Student: The target is the J domain of DnaJ homolog dnj-2 from Caenorhabditis elegans: NCYDVLEVNREEFDKQKLAKAYRALARKHHPDRVKNKEEKLLAEERFRVIATAYETLKDDEAKTNYDYYL

The starting antibody Fv, numbered sequentially along its heavy (H:) and light (L:) chains, is: VH: QVQLQQSGPRLVRPSQTLSLTCAISGDSISNYLVSWNWIRQSPSRGLEWLGYTSYNSKWKNDYAVSVKSRITVNPDTSRNQFTLQLNSVTPEDTALYYCARFNLIDGLAYWGQGTLVTVSS VL: QSALTQPASVSGSPGQSITISCTGTSSNIGDDGVVSWYQQHPDKAPKVLLYYDNFRLSGVSSRFSGSKSGNTASLTISGLQAEDQADYHCSSEEIDFRWVFGGGTKLTVL

The predicted pose of the binder on its target:
């Protein structure tokens, strides 16, 4: 789920901690840090999952809807 | 190499709309890894972030509170560019306007050349 | 009034170290705020030196370092050189990638 993807605690959710976790994951997994062409394509697919999870949890309306079905 | 090239008029009359364009080369405006920003600079207020547009499955905008009733930032995917529109300008909107790309790993590392816009009769 | 407070000017001699402060509040700098530093020479756009408090951009000299304590971030330039003479700006990045900037500091190398 989005909380697992971003490595953040649902019960202690805080938008500043969310943004910090997202930036930390970007530093580790961002496609522009990858030189090997095959690995870069995989990194782009993986990072889109991270980015989409961030967009889901940072927007109050999207997060409320996501949590309802969780 | 990513480059941002600005264009637009340098003189705008009070109450009119300020419009500037930022053309992108070396990257796509639809790159989900980045956001496309406008920032202005004046002697009295220094650097001031105005707003951005970004794309991840949908276009998203956010704007500084100080201008959000008057500002629009629009992407143009066909020309690979984005625009700033600032309505109802006053002389206090006189500033050097920059476009810039934000990236999570290097911040606001790419800036346009700047456009000095004067608002005066 | 800038959201972040910087000294208007600082000066130093070649070879010395100088520090430029950037003070805000717990809501913009604090433990979770993301602080960046920019160098701006006359008639040029700002150049990012440090992103994410003290992460140095590629190609930026190790003479530039950042630190943060409480609501104050600091840029330290060691081994001061003539080409370091410029304006220096700080910014804080809030939750939704909204930036607030300091008023800027003019560094003079004497």
């Amino acid at each position: 789920n989005c909380y697992d993807v971003l490595e953040v605690n649902r019960e202690e959710f805080d938008k500043q901690k969310l943004a910090k976790a997202y930036r930390a994951l970007a530093r580790k997994h961002h496609p522009d840090r990858v030189k090997n062409k095959e690995e870069k394509l995989l990194a782009e697919e993986r990072f889109r999952v991270i980015a989409t999870a961030y967009e889901t949890l940072k927007d109050d309306e999207a997060k409320t809807n996501y949590d309802y079905y969780l | 190499q990513v480059q941002l090239q600005q264009s637009g008029p340098r003189l705008v009359r009070p109450s009119q709309t300020l419009s500037l364009t930022c053309a992108i080369s070396g990257d796509s405006i639809s790159n989900y890894l980045v956001s496309w920003n406008w920032i202005r600079q004046s002697p009295s207020r220094g650097l001031e972030w105005l707003g951005y547009t970004s794309y991840n499955s949908k276009w998203k905008n956010d704007y500084a509170v100080s201008v959000k009733s008057r500002i629009t930032v629009n992407p143009d995917t066909s020309r690979n560019q984005f625009t700033l529109q600032l309505n109802s300008v006053t002389p206090e909107d006189t500033a050097l306007y920059y476009c810039a790309r934000f990236n999570l790993i290097d911040g606001l590392a790419y800036w346009g050349q700047g456009t000095l816009v004067t608002v005066s009769s | 009034q800038s959201a972040l407070t910087q000294p208007a000017s600082v000066s130093g001699s070649p070879g010395q170290s100088i520090t430029i402060s950037c003070t805000g509040t717990s809501s913009n700098i604090g433990d979770d705020g993301v602080v960046s530093w920019y160098q701006q020479h006359p008639d040029k756009a700002p150049k990012v030196l440090l992103y994410y408090d003290n992460f140095r951009l590629s190609g930026v000299s190790s003479r530039f370092s950042g630190s943060k304590s409480g609501n104050t971030a600091s840029l330290t330039i060691s081994g001061l050189q003539a080409e370091d003479q410029a304006d220096y700006h700080c910014s804080s990045e809030e939750i939704d990638f909204r930036w607030v900037f300091g008023g800027g500091t003019k560094l003079t190398v004497l």

Tutor: All structures and binding effects here are computed estimates, with no experimental test behind them.

Student: The first step is H:S54Y/H:N56R, in CDR-H2. H:S54 has no stable contact, and H:N56 only grazes the target's R48, A51, T52 and E55. Is predicted binding worse or better?

Tutor: Far better, and this becomes the incumbent, the design that gets mutated next. H:Y54 lies against E55 and hydrogen-bonds to it and K58, while H:R56 hydrogen-bonds to Y22 and rests on A51 and E55. The longer side chains probably span a gap to these polar groups, though their shares aren't separated.

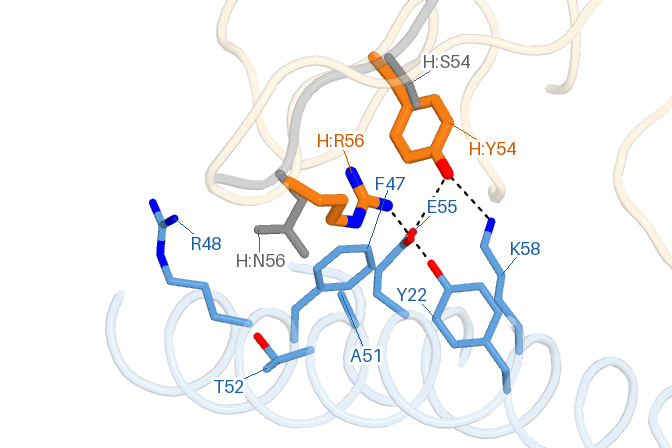
H:S54Y/H:N56R, with old side chains gray, new ones orange, and target residues including Y22, E55 and K58 blue. In every panel, a dashed line is a polar contact in that particular model; the discussion ignores those that don't recur across predictions.

Student: L:D32 forms a salt bridge with K20, L:E93 forms one with R23, and L:I95 touches Q16, A19 and R23. Does L:D32E/L:E93W/L:I95H weaken or strengthen binding?

Tutor: It is predicted to weaken it greatly, so the incumbent stays. Both salt bridges disappear, although L:W93 still leans on R23, and L:H95 keeps only Q16. This basic stretch of helix seems to want well-placed acidic partners.

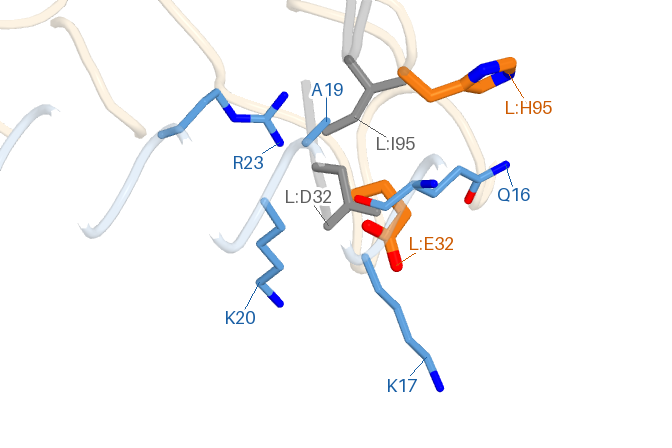
L:D32E/L:I95H beside the target's Q16, A19, K20 and R23.

Student: H:L33 sits against H30, P31 and F47, L:I95 against Q16 and A19, and L:F97 against the target's Y22, R23 and Y54. What's the verdict on H:L33I/L:I95Q/L:F97D?

Tutor: Very unfavorable, with much weaker modeled binding. H:I33 keeps the same partners, L:Q95 hydrogen-bonds to Q16, and L:D97 pairs with R23 and K58. Those polar gains apparently cannot repay the lost packing on A19 and Y22 and the broken bridge from L:D32 to K20.

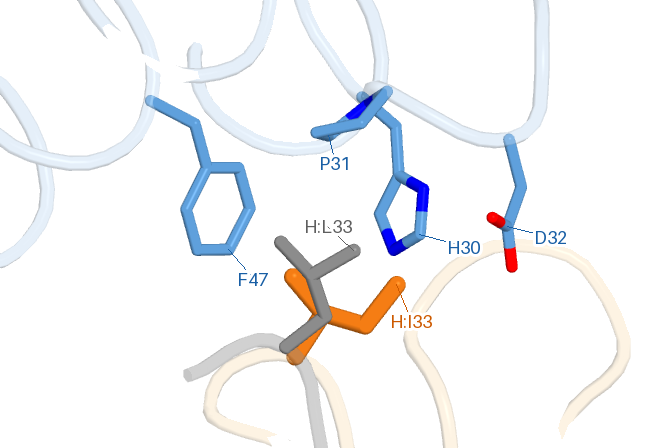
H:L33I among the target's H30, P31 and F47.

Student: H:Y32 lies on F47 and R48, and H:K60 has a salt bridge to E55. Would H:Y32S/H:K60R be expected to raise or lower binding?

Tutor: Neither; it likely stays about level, and the incumbent is kept. H:S32 scarcely reaches F47, while H:R60 keeps the bridge and adds packing against E55. A loss and a gain may be canceling.

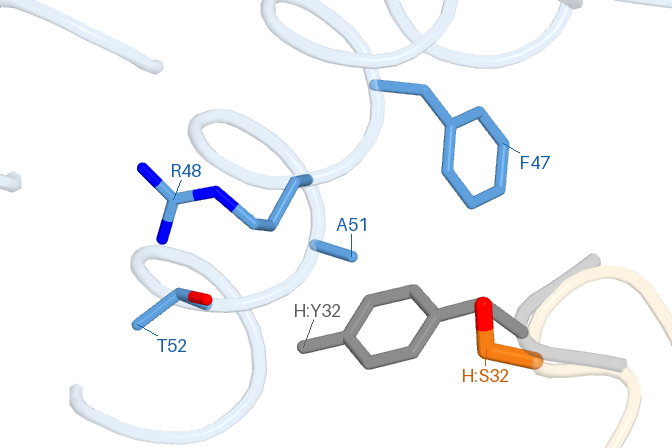
H:Y32S near the target's F47, R48, A51 and T52.

Student: Is binding worse or better with H:Y32L/H:Y54W/L:E94Y? H:Y32 covers F47 and R48, H:Y54 hydrogen-bonds to E55 and K58, and L:E94 has a backbone hydrogen bond with R23.

Tutor: Far worse, by prediction. H:L32 keeps its packing, and L:Y94 keeps the backbone bond and adds a hydrogen bond to Q16. H:W54, however, merely brushes Y22. Tryptophan lacks tyrosine's hydroxyl, so losing E55 and K58 is a plausible cause, though it isn't isolated.

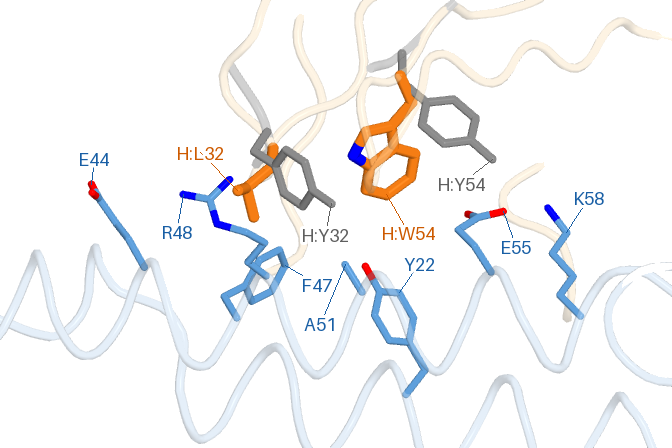
H:Y32L/H:Y54W with the target's Y22, F47, R48, E55 and K58.

Student: H:R56 contacts Y22, A51 and E55. In CDR-H3, H:L104 touches F47 and makes a backbone hydrogen bond with R27. Does H:R56Y/H:L104W weaken or strengthen binding?

Tutor: It weakens it in the model. H:W104 spreads over Y22, R23, A26, H30 and F47, and H:Y56 hydrogen-bonds to T52 and the R48 backbone. Yet the hydrogen bond to Y22 goes, as does the bridge from L:E93 to R23. Those specific pairings may matter more than extra covered surface.

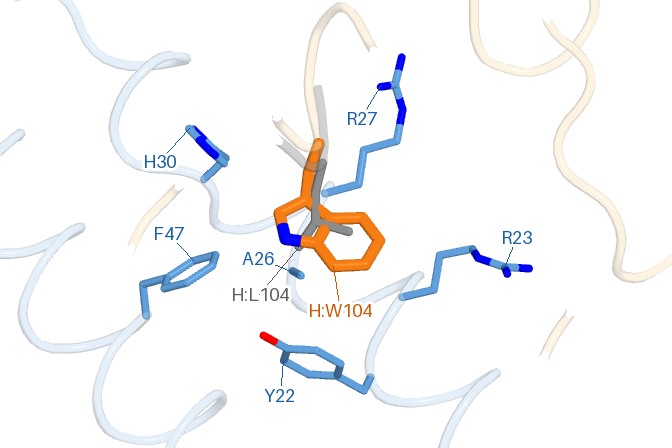
H:L104W amid the target's Y22, R23, A26, H30 and F47.

Student: What's the verdict on L:F97D alone, replacing the CDR-L3 ring that lies against the target's Y22, R23 and Y54?

Tutor: Unfavorable, with weaker predicted binding. L:D97 makes a salt bridge to R23 and a hydrogen bond to the target's Y54, but the ring's packing is gone. A patch built from two tyrosines and an arginine probably suits an aromatic face better than a small charge that must shed water.

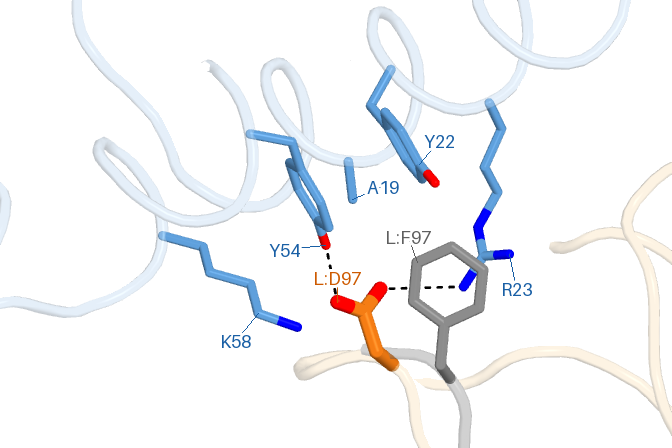
L:F97D facing the target's Y22, R23 and Y54.

Student: H:N103 just skims the target's D32, and L:F97 occupies that same patch. Relative to the incumbent, would H:N103R/L:F97H raise or lower binding?

Tutor: It is expected to lower it sharply, and the antibody docks differently. H:R103 finds no lasting partner, while L:H97 leaves the patch for K58. Phenylalanine may help anchor the orientation, but either mutation could drive the change.

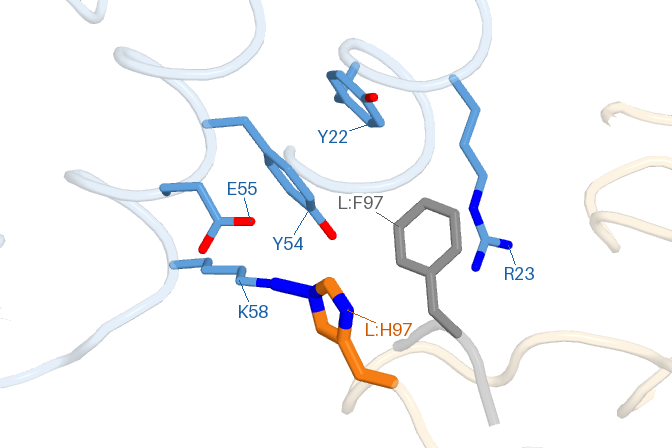
L:F97H with the target's Y22, R23, Y54 and K58.

Student: H:R56 hydrogen-bonds to Y22 and rests on A51 and E55. Is predicted binding worse or better with H:R56K?

Tutor: Worse. Lysine retains the charge and the contacts with A51 and E55, but drops the bond to Y22. Positive charge alone seems insufficient; arginine's longer reach and flat, branched set of hydrogen-bond donors probably matter.

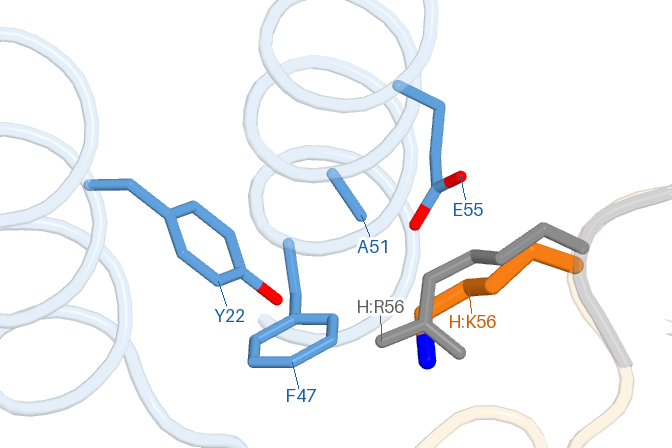
H:R56K beside the target's Y22, A51 and E55.

Student: Does H:S30T/H:K60R/L:F55K weaken or strengthen binding? H:K60 pairs with E55, while H:S30 and L:F55 have no consistent target contact.

Tutor: It strengthens predicted binding slightly, and all three mutations enter the incumbent. H:R60 lies against E55 as well as pairing with it, while H:T30 and L:K55 remain without partners. The closer fit at E55 may be the reason, but indirect effects from the other two can't be excluded.

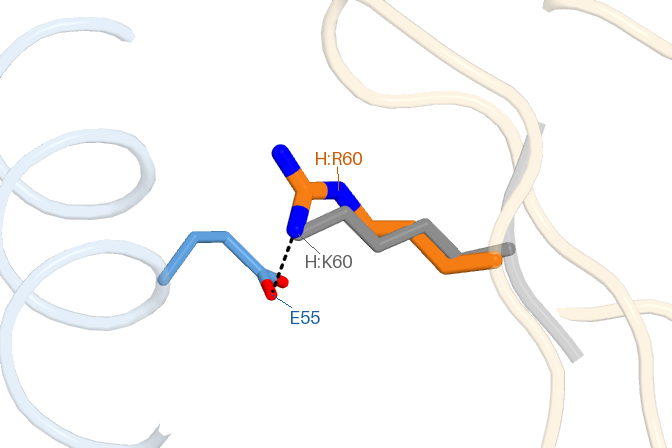
H:K60R next to the target's E55.

Student: Now H:R60 bridges to E55, L:E93 bridges to R23, and L:I95 touches Q16 and A19. What's the verdict on H:R60N/L:E93W/L:I95L?

Tutor: Unfavorable: computed binding falls. H:N60 hardly reaches E55, and L:W93 contacts R23 without a charge to match it. L:L95 settles on A19, K20 and R23, which apparently doesn't make up for the missing salt bridges.

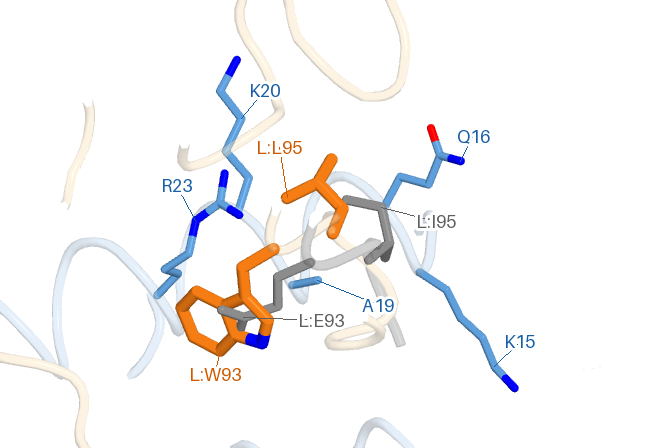
L:E93W/L:I95L along the target's Q16, A19, K20 and R23.

Student: Would L:I95Y alone, at that contact with Q16 and A19, be expected to raise or lower binding?

Tutor: Raise it slightly, most likely, and it joins the incumbent. L:Y95 keeps both partners, extends to K15 and makes a backbone hydrogen bond with R23. The ring probably covers more of the helix without disturbing the neighboring charge pairs.

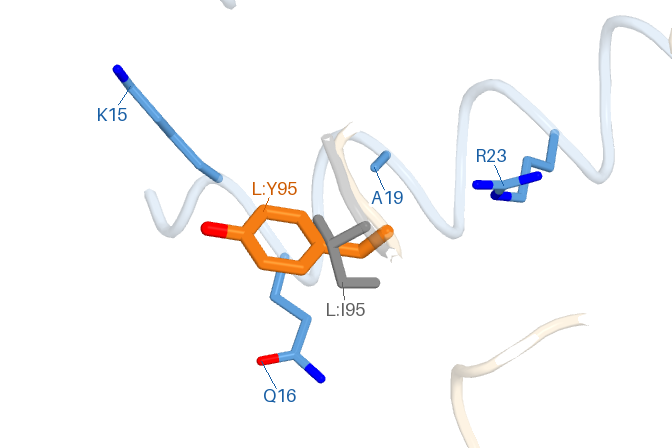
L:I95Y against the target's K15, Q16, A19 and R23.

Student: H:R60 engages E55, and H:I105 sits against H30 and R33. Is binding worse or better with H:R60K/H:I105V?

Tutor: Worse, in the prediction. H:K60 keeps the salt bridge but gives up packing on E55. H:V105 retains both partners, while neighboring H:L104 trades Y22 for A26 and H30. Shortening both side chains may loosen the fit, though the contacts don't settle which matters more.

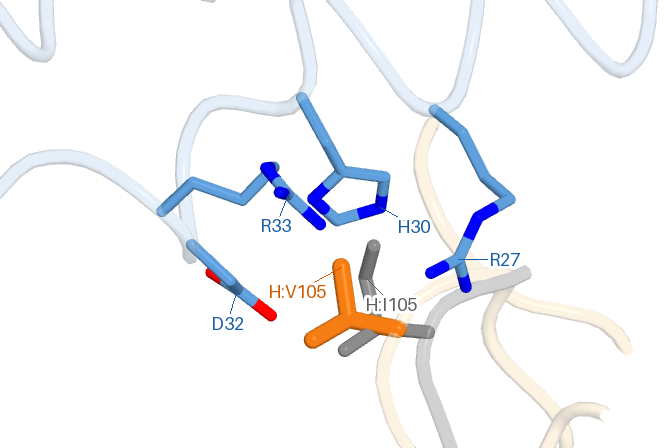
H:I105V near the target's H30 and R33.

Student: In this incumbent, H:R56 has a salt bridge to E55 besides its contacts with Y22 and A51. Does H:R56N weaken or strengthen binding?

Tutor: It weakens modeled binding. Asparagine only skirts the helix around A51 and E55, and H:Y54 loses its hydrogen bond to K58. This shows arginine contributing in its own right, perhaps partly by steadying its neighbor.

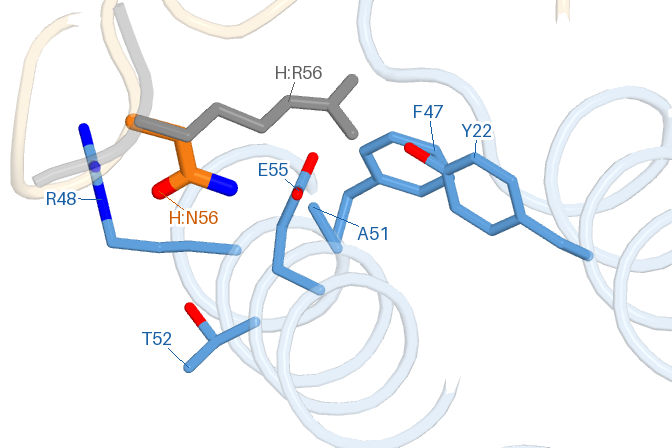
H:R56N with the target's Y22, R48, A51, T52 and E55.

Student: What's the verdict on H:I105R, where isoleucine meets H30 and R33?

Tutor: Unfavorable, with weaker binding expected. H:R105 keeps H30 and hydrogen-bonds to the backbone of the target's D32, but leaves R33. H:L104 loses R27 and F47, and L:K55 ends up near the similarly charged R27 and R33. More positive charge probably sits poorly in this basic neighborhood.

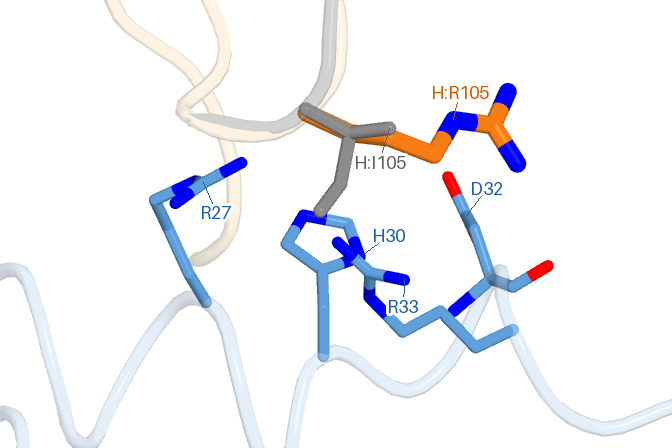
H:I105R among the target's R27, H30, D32 and R33.

Student: H:L33 lies on H30, P31 and F47, H:R56 holds Y22, A51 and E55, and L:V34 touches R23. Would H:L33K/H:R56I/L:V34A be expected to raise or lower binding?

Tutor: Lower it greatly, most likely. H:K33 keeps its packing and even gains a salt bridge to the target's D32. But H:I56 cannot make arginine's polar bonds, L:A34 falls short of R23, and L:D32 loses its bridge to K20. Together those losses seem to outweigh the gain.

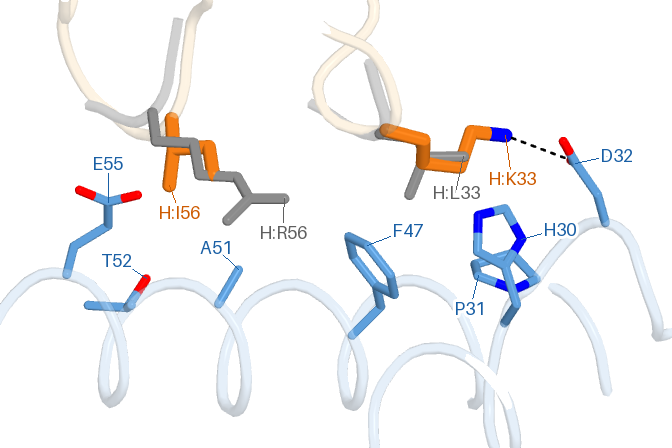
H:L33K/H:R56I beside the target's H30, P31, D32, F47, A51 and E55.

Student: Is predicted binding worse or better with H:L33W/H:Y54K/L:Y52W? H:L33 contacts H30, P31 and F47, H:Y54 bonds to E55 and K58, and L:Y52 leans on R27.

Tutor: Far worse, and the antibody shifts on the target. H:W33 moves to E44, F47 and R48, while L:W52 covers A26, R27 and H30. H:K54 pairs with E55 but comes close to positive K58, and H:R56 loses Y22. Added bulk and charge repulsion could both contribute.

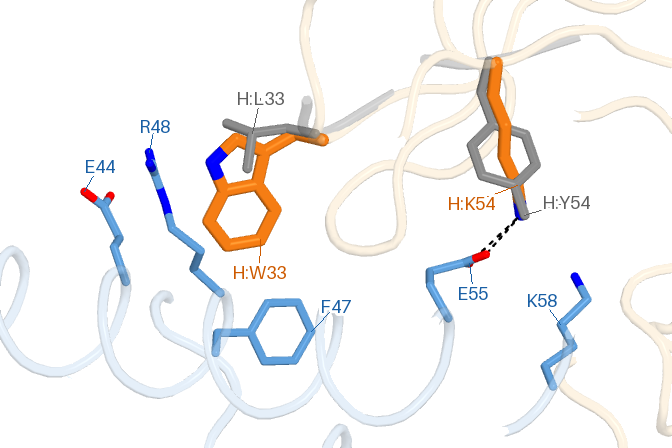
H:L33W/H:Y54K near the target's E44, F47, R48, E55 and K58, with the old binder overlaid on the new pose.

Student: H:R56 holds Y22, A51 and E55, L:Y95 covers K15, Q16 and A19, and L:F97 meets the target's Y22, R23 and Y54. Does H:R56W/L:Y95V/L:F97W weaken or strengthen binding?

Tutor: It weakens computed binding severely. L:W97 keeps its patch and adds a hydrogen bond to the target's Y54. However, H:W56 offers only packing, and L:V95 loses K15 and the backbone bond with R23. Those two look the likelier culprits, leaving tryptophan at L:97 unresolved.

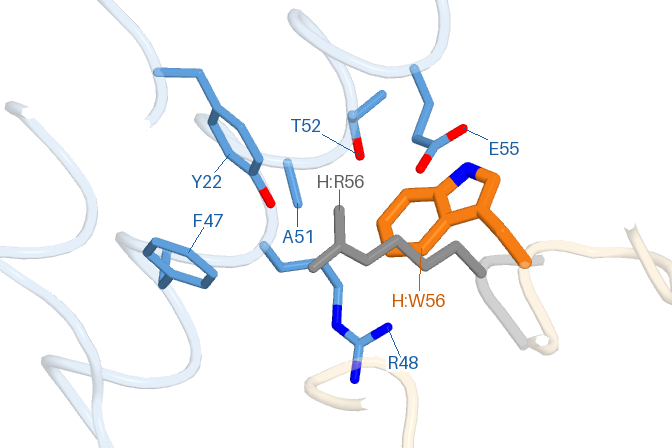
H:R56W facing the target's Y22, A51, T52 and E55.

Student: H:Y32 now lies on F47, R48 and A51 and hydrogen-bonds to T52. H:R60 pairs with E55, and L:Y95 covers K15, Q16 and A19. What's the verdict on H:Y32T/H:R60K/L:Y95G?

Tutor: Strongly unfavorable, with much weaker predicted binding. H:K60 keeps its hold on E55, but H:T32 only grazes F47 and L:G95 only grazes Q16. The bridge from L:D32 to K20 also goes. Removing both rings probably strips support from two separate parts of the site, and glycine may loosen CDR-L3.

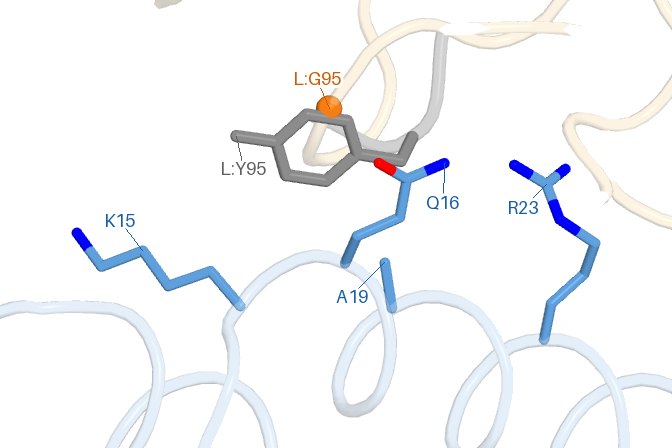
L:Y95G beside the target's K15, Q16, A19 and R23.

Student: Which design ranks best overall?

Tutor: The incumbent carrying H:S30T/H:S54Y/H:N56R/H:K60R/L:F55K/L:I95Y. It is predicted to bind far better than the start, with a confidently modeled interface. Its sequence is: VH: QVQLQQSGPRLVRPSQTLSLTCAISGDSITNYLVSWNWIRQSPSRGLEWLGYTYYRSKWRNDYAVSVKSRITVNPDTSRNQFTLQLNSVTPEDTALYYCARFNLIDGLAYWGQGTLVTVSS VL: QSALTQPASVSGSPGQSITISCTGTSSNIGDDGVVSWYQQHPDKAPKVLLYYDNKRLSGVSSRFSGSKSGNTASLTISGLQAEDQADYHCSSEEYDFRWVFGGGTKLTVL

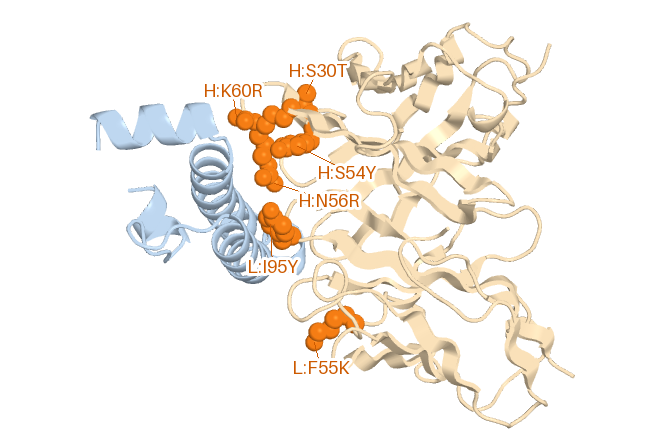
The whole final complex, with the target pale blue, the binder pale orange, and side chains that differ from the start as orange spheres.

Student: So what does this target want from a binder?

Tutor: Around the target's Y22, E55 and K58, the predictions favor long, hydrogen-bonding side chains in CDR-H2: tyrosine at H:54 and arginine at H:56, with weaker evidence for arginine at H:60. H:56 is the clearest case, since lysine and asparagine each do worse as single changes.

Along the basic helix from K15 to R27, they favor acids at L:32 and L:93 to meet K20 and R23, though those positions change only in combination. Single mutations support aromatic rings in CDR-L3: phenylalanine over aspartate at L:97 and, slightly, tyrosine over isoleucine at L:95. Around H30 and F47, the favored design keeps medium-sized hydrophobic residues at H:33, H:104 and H:105, with H:Y32 alongside.

The predictions argue against placing arginine at H:105, removing both H:Y32 and L:Y95, or accepting extra bulk at the cost of existing salt bridges and hydrogen bonds. Every variant that adds tryptophan ranks lower, although each carries other mutations too. A new contact is best weighed against whatever it displaces.